# Substitutions in a nanobody against a probable phosphoglycerate mutase

A methionine in a surface loop formed the hub of the modelled binding site on the target, a probable phosphoglycerate mutase from Arthrobacter. Hydrophobic side chains of the nanobody binder gathered around it. All structures were computed, and each effect reflects a rating of the predicted interface rather than a measurement.

Target sequence: MRLFLVRHGQTPSNLLRALDTGRPGPGLTDLGLEQARALVERLSAEHLDAVYASPLLRAQLTAGPLSQARNLTATVLEGLEEIGAGALEMLNDDDSCASYGAHVIAWGLGDSLSRIEGAEDHTTFFRRFDAAVDQMARTHGPDSSVLAVSHGAAIRCWTAARVQHDGAFDVRLPLANTGIVAVEGTPGSWRLHGLL

Starting binder sequence: EVQLVESGGGLVKPGGSLRLSCAASGFTVSTYLMAWFRQAPGKEREFVSAINIKGGTLYADSVKGRFTISRDNAKNSLYLQMNSLRAEDTAVYYCAAEDATGGGRSPYYWGQGTLVTVSS

Backbone model:
Amino acid sequence: MRLFLVRHGQTPSNLLRALDTGRPGPGLTDLGLEQARALVERLSAEHLDAVYASPLLRAQLTAGPLSQARNLTATVLEGLEEIGAGALEMLNDDDSCASYGAHVIAWGLGDSLSRIEGAEDHTTFFRRFDAAVDQMARTHGPDSSVLAVSHGAAIRCWTAARVQHDGAFDVRLPLANTGIVAVEGTPGSWRLHGLL
Amino acid sequence: EVQLVESGGGLVKPGGSLRLSCAASGFTVSTYLMAWFRQAPGKEREFVSAINIKGGTLYADSVKGRFTISRDNAKNSLYLQMNSLRAEDTAVYYCAAEDATGGGRSPYYWGQGTLVTVSS
């Protein structure tokens, strides 16, 4: 299958540089809504069989314009949520943001011992995100194209750890709002198709 | 059961001050992310301020320098000191809490809100 992992559009917490990982989270800014609408044309050459979104409000709002344009009901899928910030929740100082960033990079590069106090551990994150990806793959089959709206840290971490990319993907680089990681394959055998 | 009860709202003239209070029960405020949100008529609920379990604070740009968030662990309460109030601060103010130890997947709990009206 081909899987498009999309980071949600811009939020007020993004403007504040806040580590906002709680449920349901903020909606989108006016720019975030424009970014969500722009996905329709940005993906106009791509066939889609299904659209999924994380349970967080910003992900669902980002999926809305595309799902409407394709006459597909976006499915809310548990497990696609952002990596929890725990004790760093809603902080925006340089040290807290650097700690969260280093944590995400560590997990993506295979350091399963990295922890943030009060947040989920490596096993819990990968179990839930893998389960969500596996469910989409089982539901739609190997010849399908599926889009899922998720979150910047979660997409980067999962991609770095689970997708064969031959150095074309760098977990240290940010994923822009509505940035897209396209992968192809099946569970246990994902390869990078593109960065859009 | 987690409960949040706001008080201290009212009518105030531009340039005035108010102090909002939020009494918490069913949890200890020092173990949760505590926040204030507000919703003006016809608008989406928006973030105002938060105090993190480590004591770090965050403010929306529109209130920075005028509003001060604080908590009193002995009274299990959250406060918002609002100074230099403006007409655009008119809103229902909500106390909110999130279990910061819940792995980032915990829901926010909300109070019923307290109305602040800034008018000449």

That methionine, target M90, lay against binder L33 in CDR1, F47 in the framework and L58 in CDR2. Binder N52 and I53 engaged the same target loop, while CDR3 reached target R23, E81, G118 and R128. Each mutant was built on, and compared with, the best design so far.

## L58F/E98K

The L58F/E98K mutant was predicted to destabilize the complex greatly and was dropped. Binder L58 had rested against target M90 and N92, and E98 in CDR3 had lain near the similarly charged target E89. The mutant could not be placed reliably, and neither substitution could be singled out as the cause.

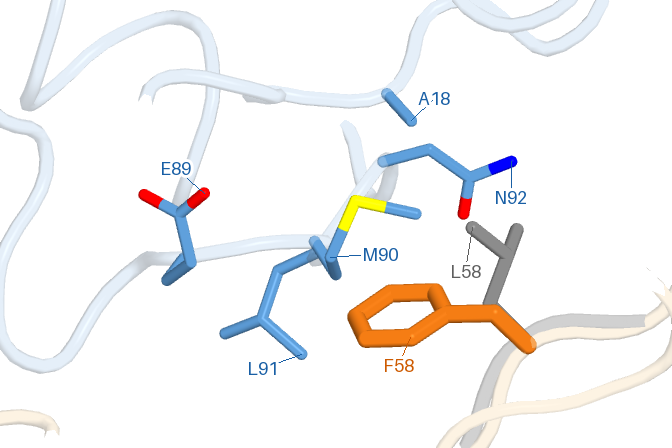
L58F laid onto the earlier pose, with the old side chain gray, the new one orange and target A18, E89, M90, L91 and N92 blue. Throughout, dashed lines are the polar contacts of just the one model drawn; only those that persist from model to model count as bonds in the text.

## N52S

A large destabilization was predicted for N52S in CDR2. The asparagine had hydrogen-bonded to the backbone of target A87 and E89 and leaned on L91. The mutant's contacts were uncertain, but serine is probably too short to replace those bonds. The starting design was retained.

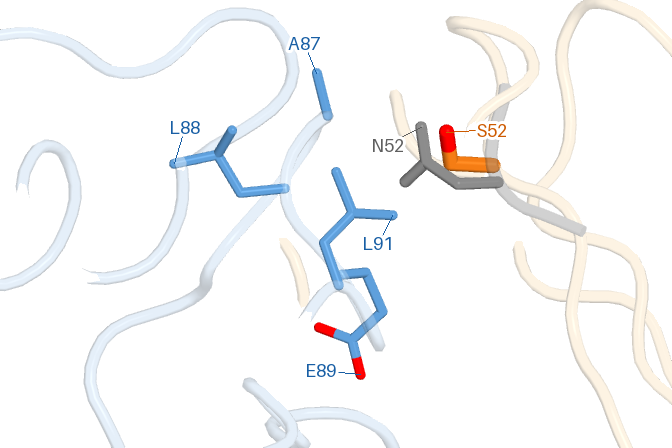
N52S beside target A87, L88, E89 and L91.

## A100S

A100S, in CDR3, was predicted to stabilize the complex and was carried forward. Alanine had only grazed target G86, A87 and G118, and serine likewise brushed G86 and G118. Elsewhere, binder Y108 gained packing against target G22. The local contacts did not explain the gain, although a small adjustment of CDR3 may have contributed.

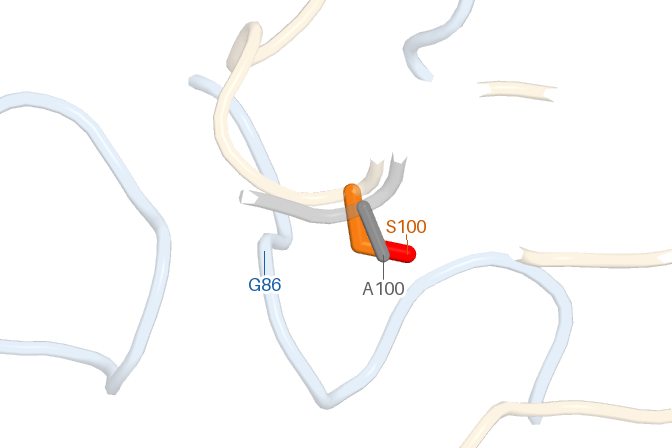
A100S beside target G86.

## G102T/S106W

Together, the CDR3 substitutions G102T/S106W were predicted to destabilize the complex severely, and neither was kept. Binder G102 had lightly touched target G118, while S106 had shared a backbone hydrogen bond with target R23. No dependable binding mode emerged. Either larger side chain might have disturbed the path of the loop.

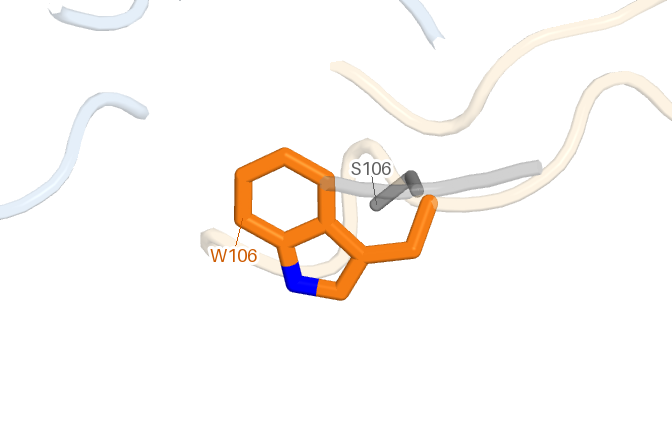
S106W laid onto the earlier pose, with no target residue near enough to draw.

## E98R on the A100S design

Adding E98R was predicted to destabilize the complex sharply, so glutamate stayed. Binder E98 had packed against target E89 despite their shared negative charge. Charge alone would have favored arginine, yet the mutant had no reliable placement, and the earlier contacts did not account for the result.

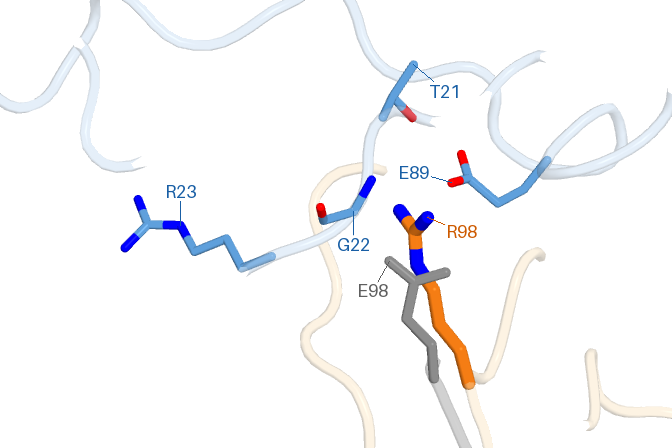
E98R with target T21, G22, R23 and E89.

## S100T/Y108H

The CDR3 pair S100T/Y108H brought a large predicted destabilization and was set aside. Binder S100 had made only marginal contact, whereas Y108 had lain against target G22 and formed a backbone hydrogen bond with R23. A smaller, more polar histidine might pack less well, but the mutant's geometry was uncertain and threonine's share was unknown.

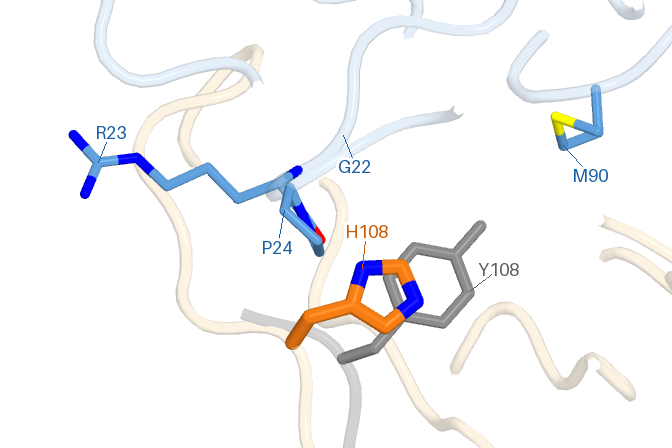
Y108H with target G22, R23, P24 and M90.

## S100H

With S100H, the complex was predicted to be far less stable, and serine was retained. Histidine pressed against target G86, which serine had only brushed, but binder Y108 lost its packing on target G22. The ring may have been too bulky to fit without shifting CDR3, so that closer contact at one position came at the expense of another.

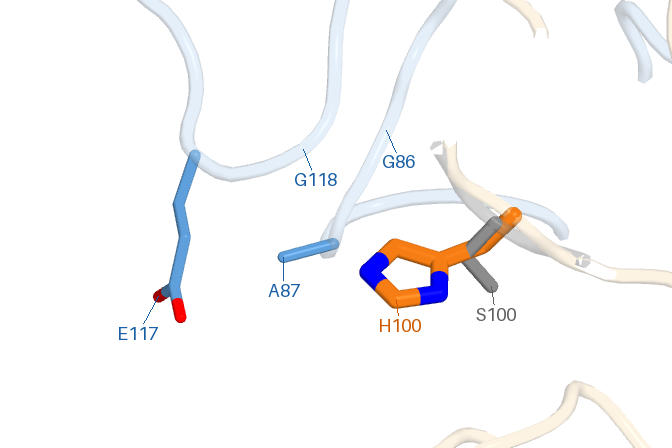
S100H with target G86, A87, E117 and G118.

## G103R

G103R was predicted to destabilize the complex strongly and was not kept. In the best design so far, this CDR3 glycine had skimmed target G84 and E120. The mutant could not be positioned with confidence. A long side chain may have lacked room where the binder's backbone passed the target.

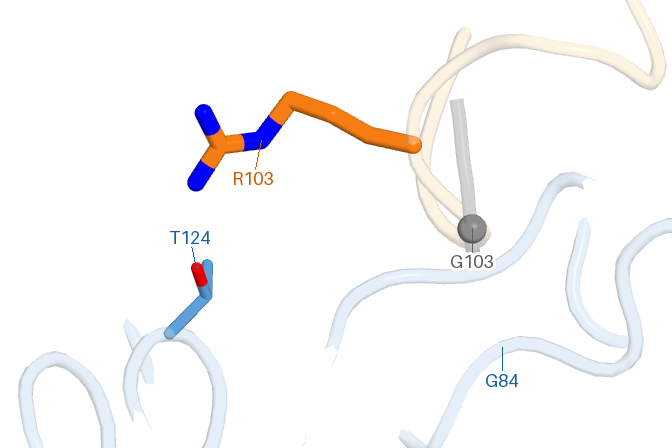
G103R laid onto the earlier pose, near target G84 and T124.

## G103Y

An aromatic substitution at the same position, G103Y, also caused a large predicted destabilization and was discarded. No trustworthy contacts replaced the glycine's light touch on target G84 and E120. Because tyrosine is neutral, positive charge was unlikely to be the whole explanation for the arginine result.

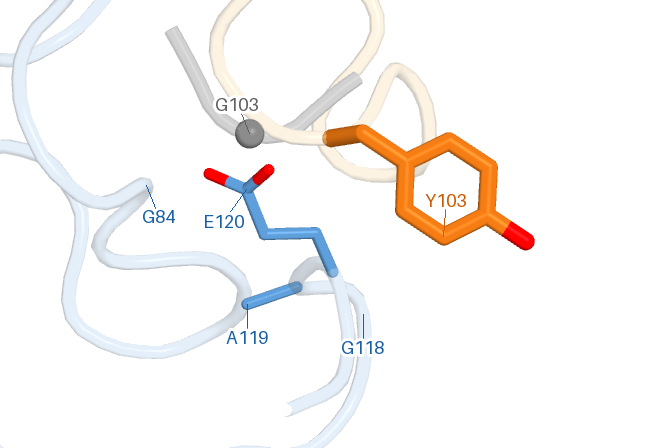
G103Y with target G84, G118, A119 and E120.

## G102R

At the neighboring glycine, G102R was predicted to destabilize the complex greatly and was dropped. Binder G102 had scarcely contacted target G118, and the mutant's binding mode was unresolved. With so little contact to lose, the cost may have lain in loop shape, since glycine allows backbone angles that other residues adopt poorly.

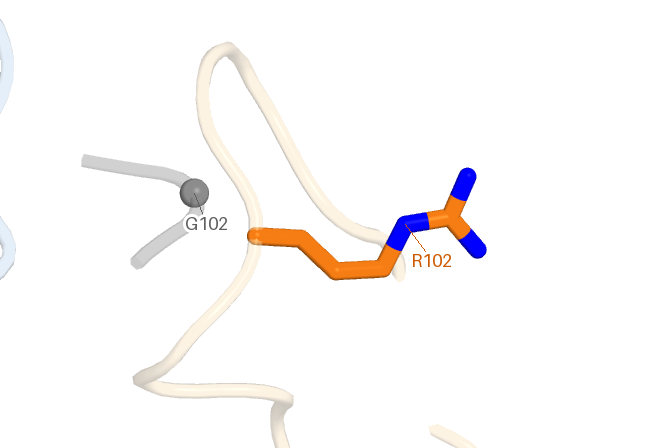
G102R laid onto the earlier pose, with no target residue within drawing range.

## G56A

The prediction for G56A in CDR2 was a severe destabilization, so glycine remained. G56 had just reached target L91, and the mutant gave no reliable arrangement. That a single methyl group mattered so much suggested either tight clearance or a turn that depended on glycine.

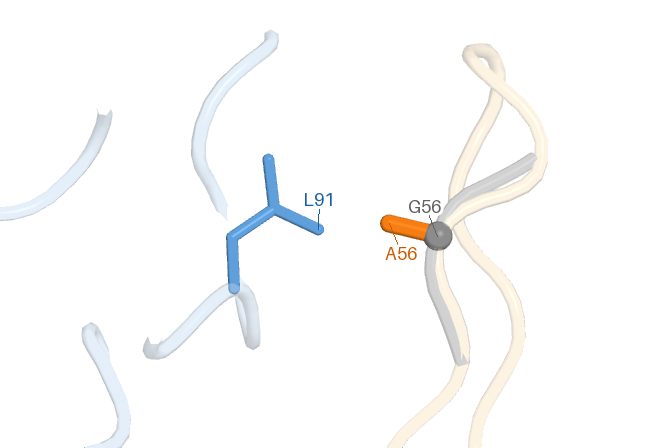
G56A laid onto the earlier pose, beside target L91.

## G103L

G103L was predicted to leave the complex far less stable and was not adopted. The glycine had lain lightly against target G84 and E120, while leucine's contacts could not be established. Charged, aromatic and aliphatic replacements had now fared alike, which pointed to a need for glycine's small size or flexibility.

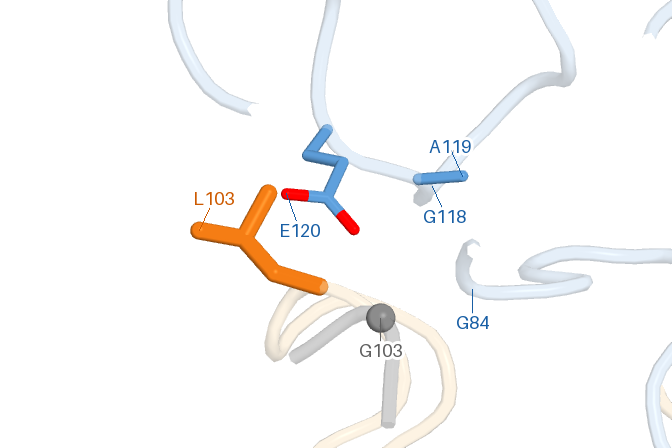
G103L with target G84, G118, A119 and E120.

## K54V

In CDR2, K54V was predicted to destabilize the complex heavily, and lysine stayed. K54 had made only glancing contact with target A87 and L88, and the mutant could not be placed reliably. Those contacts explained little, though losing the positive charge or adding a branch next to the backbone could have mattered.

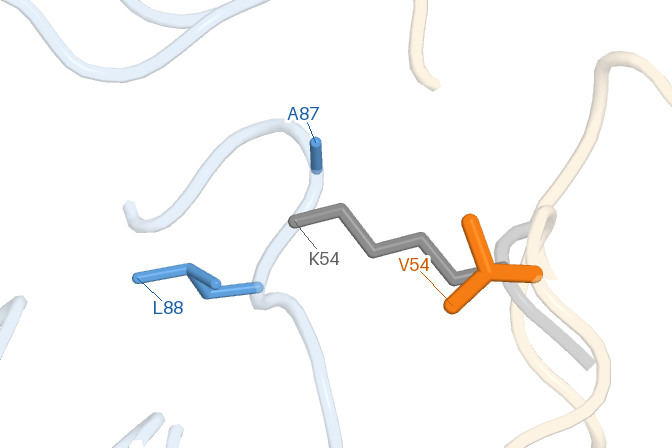
K54V laid onto the earlier pose, near target A87 and L88.

## R105D

Reversing a CDR3 charge with R105D produced a large predicted destabilization, and the mutant was discarded. Binder R105 had packed against target R128 despite their like charges, and in the starting design it had formed a salt bridge with target E81. Aspartate's position was uncertain, but it would offer less packing surface and might be repelled by E81.

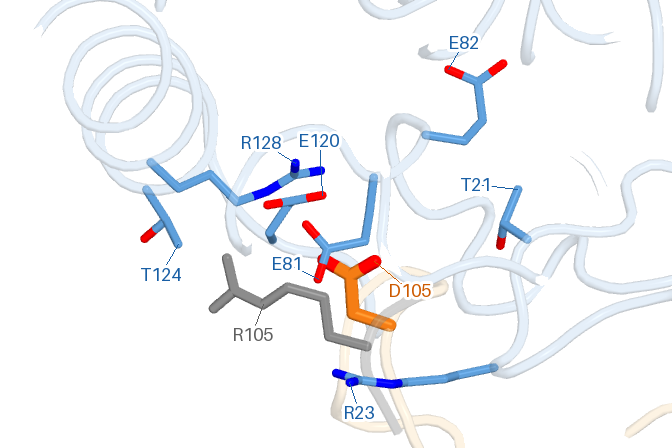
R105D laid onto the earlier pose, among target residues including R23, E81, E82, E120 and R128.

## K54R/S100V

K54R/S100V was predicted to stabilize the complex, and this mutant became the best design so far. Where lysine had grazed target A87 and L88, binder R54 formed a salt bridge with target E117. Binder V100 packed against target G86 and E89, replacing serine's faint contacts. Arginine's broad charged tip suits a carboxylate, and valine adds nonpolar surface with less bulk than histidine. Either substitution, or both, could have supplied the gain.

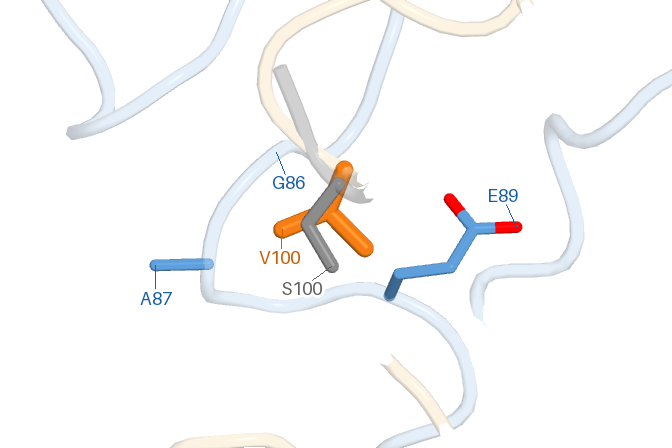
S100V with target G86, A87 and E89.

## R105D/Y108F

The R105D/Y108F mutant was predicted to destabilize the complex greatly and was not carried forward. In the best design so far, binder R105 had paired with target E81 and lain against R128, while Y108 had a backbone hydrogen bond to target R23. The new contacts were unresolved. Given its earlier effect alone, R105D may have been sufficient, leaving the effect of Y108F unknown.

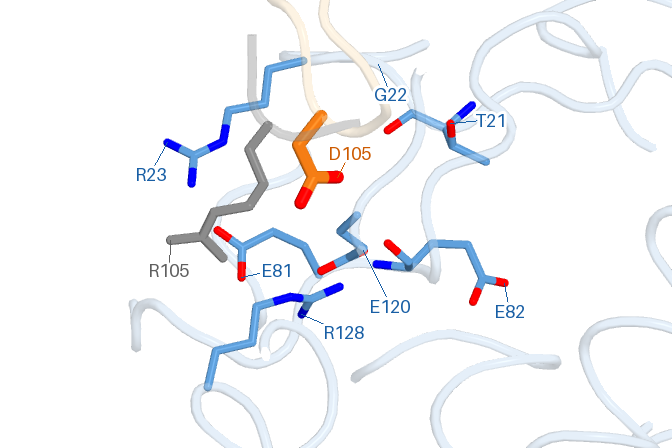
R105D among target residues including R23, E81, E82, E120 and R128.

## E98R on the K54R/S100V design

In this background, E98R was predicted to stabilize the complex and was kept. Binder R98 turned the like-charge pairing with target E89 into a salt bridge and packed against both G22 and E89. Binder G102 and G103 gained backbone hydrogen bonds to target G118, while R105 lost its packing on target R128 and Y108 its bond to target R23. The same substitution had been strongly unfavorable alongside K54 and S100, so R54, V100 or both probably helped the binder accommodate the arginine.

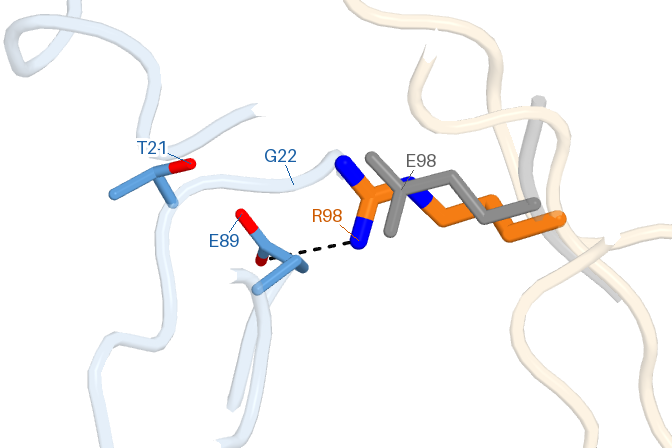
E98R with target T21, G22 and E89.

## K54R/E98R/A100V and the target's preferences

The best design overall differed from the start by K54R/E98R/A100V. It was predicted to form a far more stable complex, and its interface was modelled with confidence.

Final binder sequence: EVQLVESGGGLVKPGGSLRLSCAASGFTVSTYLMAWFRQAPGKEREFVSAINIRGGTLYADSVKGRFTISRDNAKNSLYLQMNSLRAEDTAVYYCAARDVTGGGRSPYYWGQGTLVTVSS

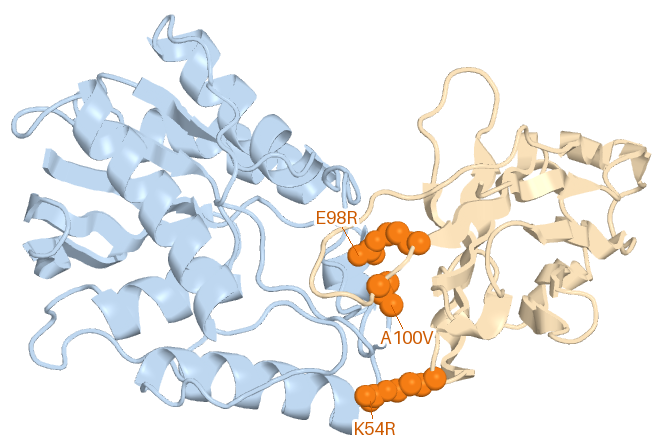
The whole final complex, with the target pale blue, the binder pale orange and side chains that differ from the start as orange spheres.

The predictions favored a binder that surrounded target M90 with hydrophobic side chains at positions 33, 47 and 58, and that held the adjoining loop through the hydrogen bonds of N52 and the packing of I53. Among these positions, only 52 was varied alone. They also favored a compact side chain at 100 and arginines at 54 and 98, facing target E117 and E89, although R98 helped only once R54 and V100 were present. Glycine was preferred at binder positions 56, 102 and 103, and arginine at 105 beside target E81.

The changes to avoid, by the same predictions, were adding side chains to those glycines, shortening N52 to serine, and placing valine at 54, histidine at 100 or aspartate at 105.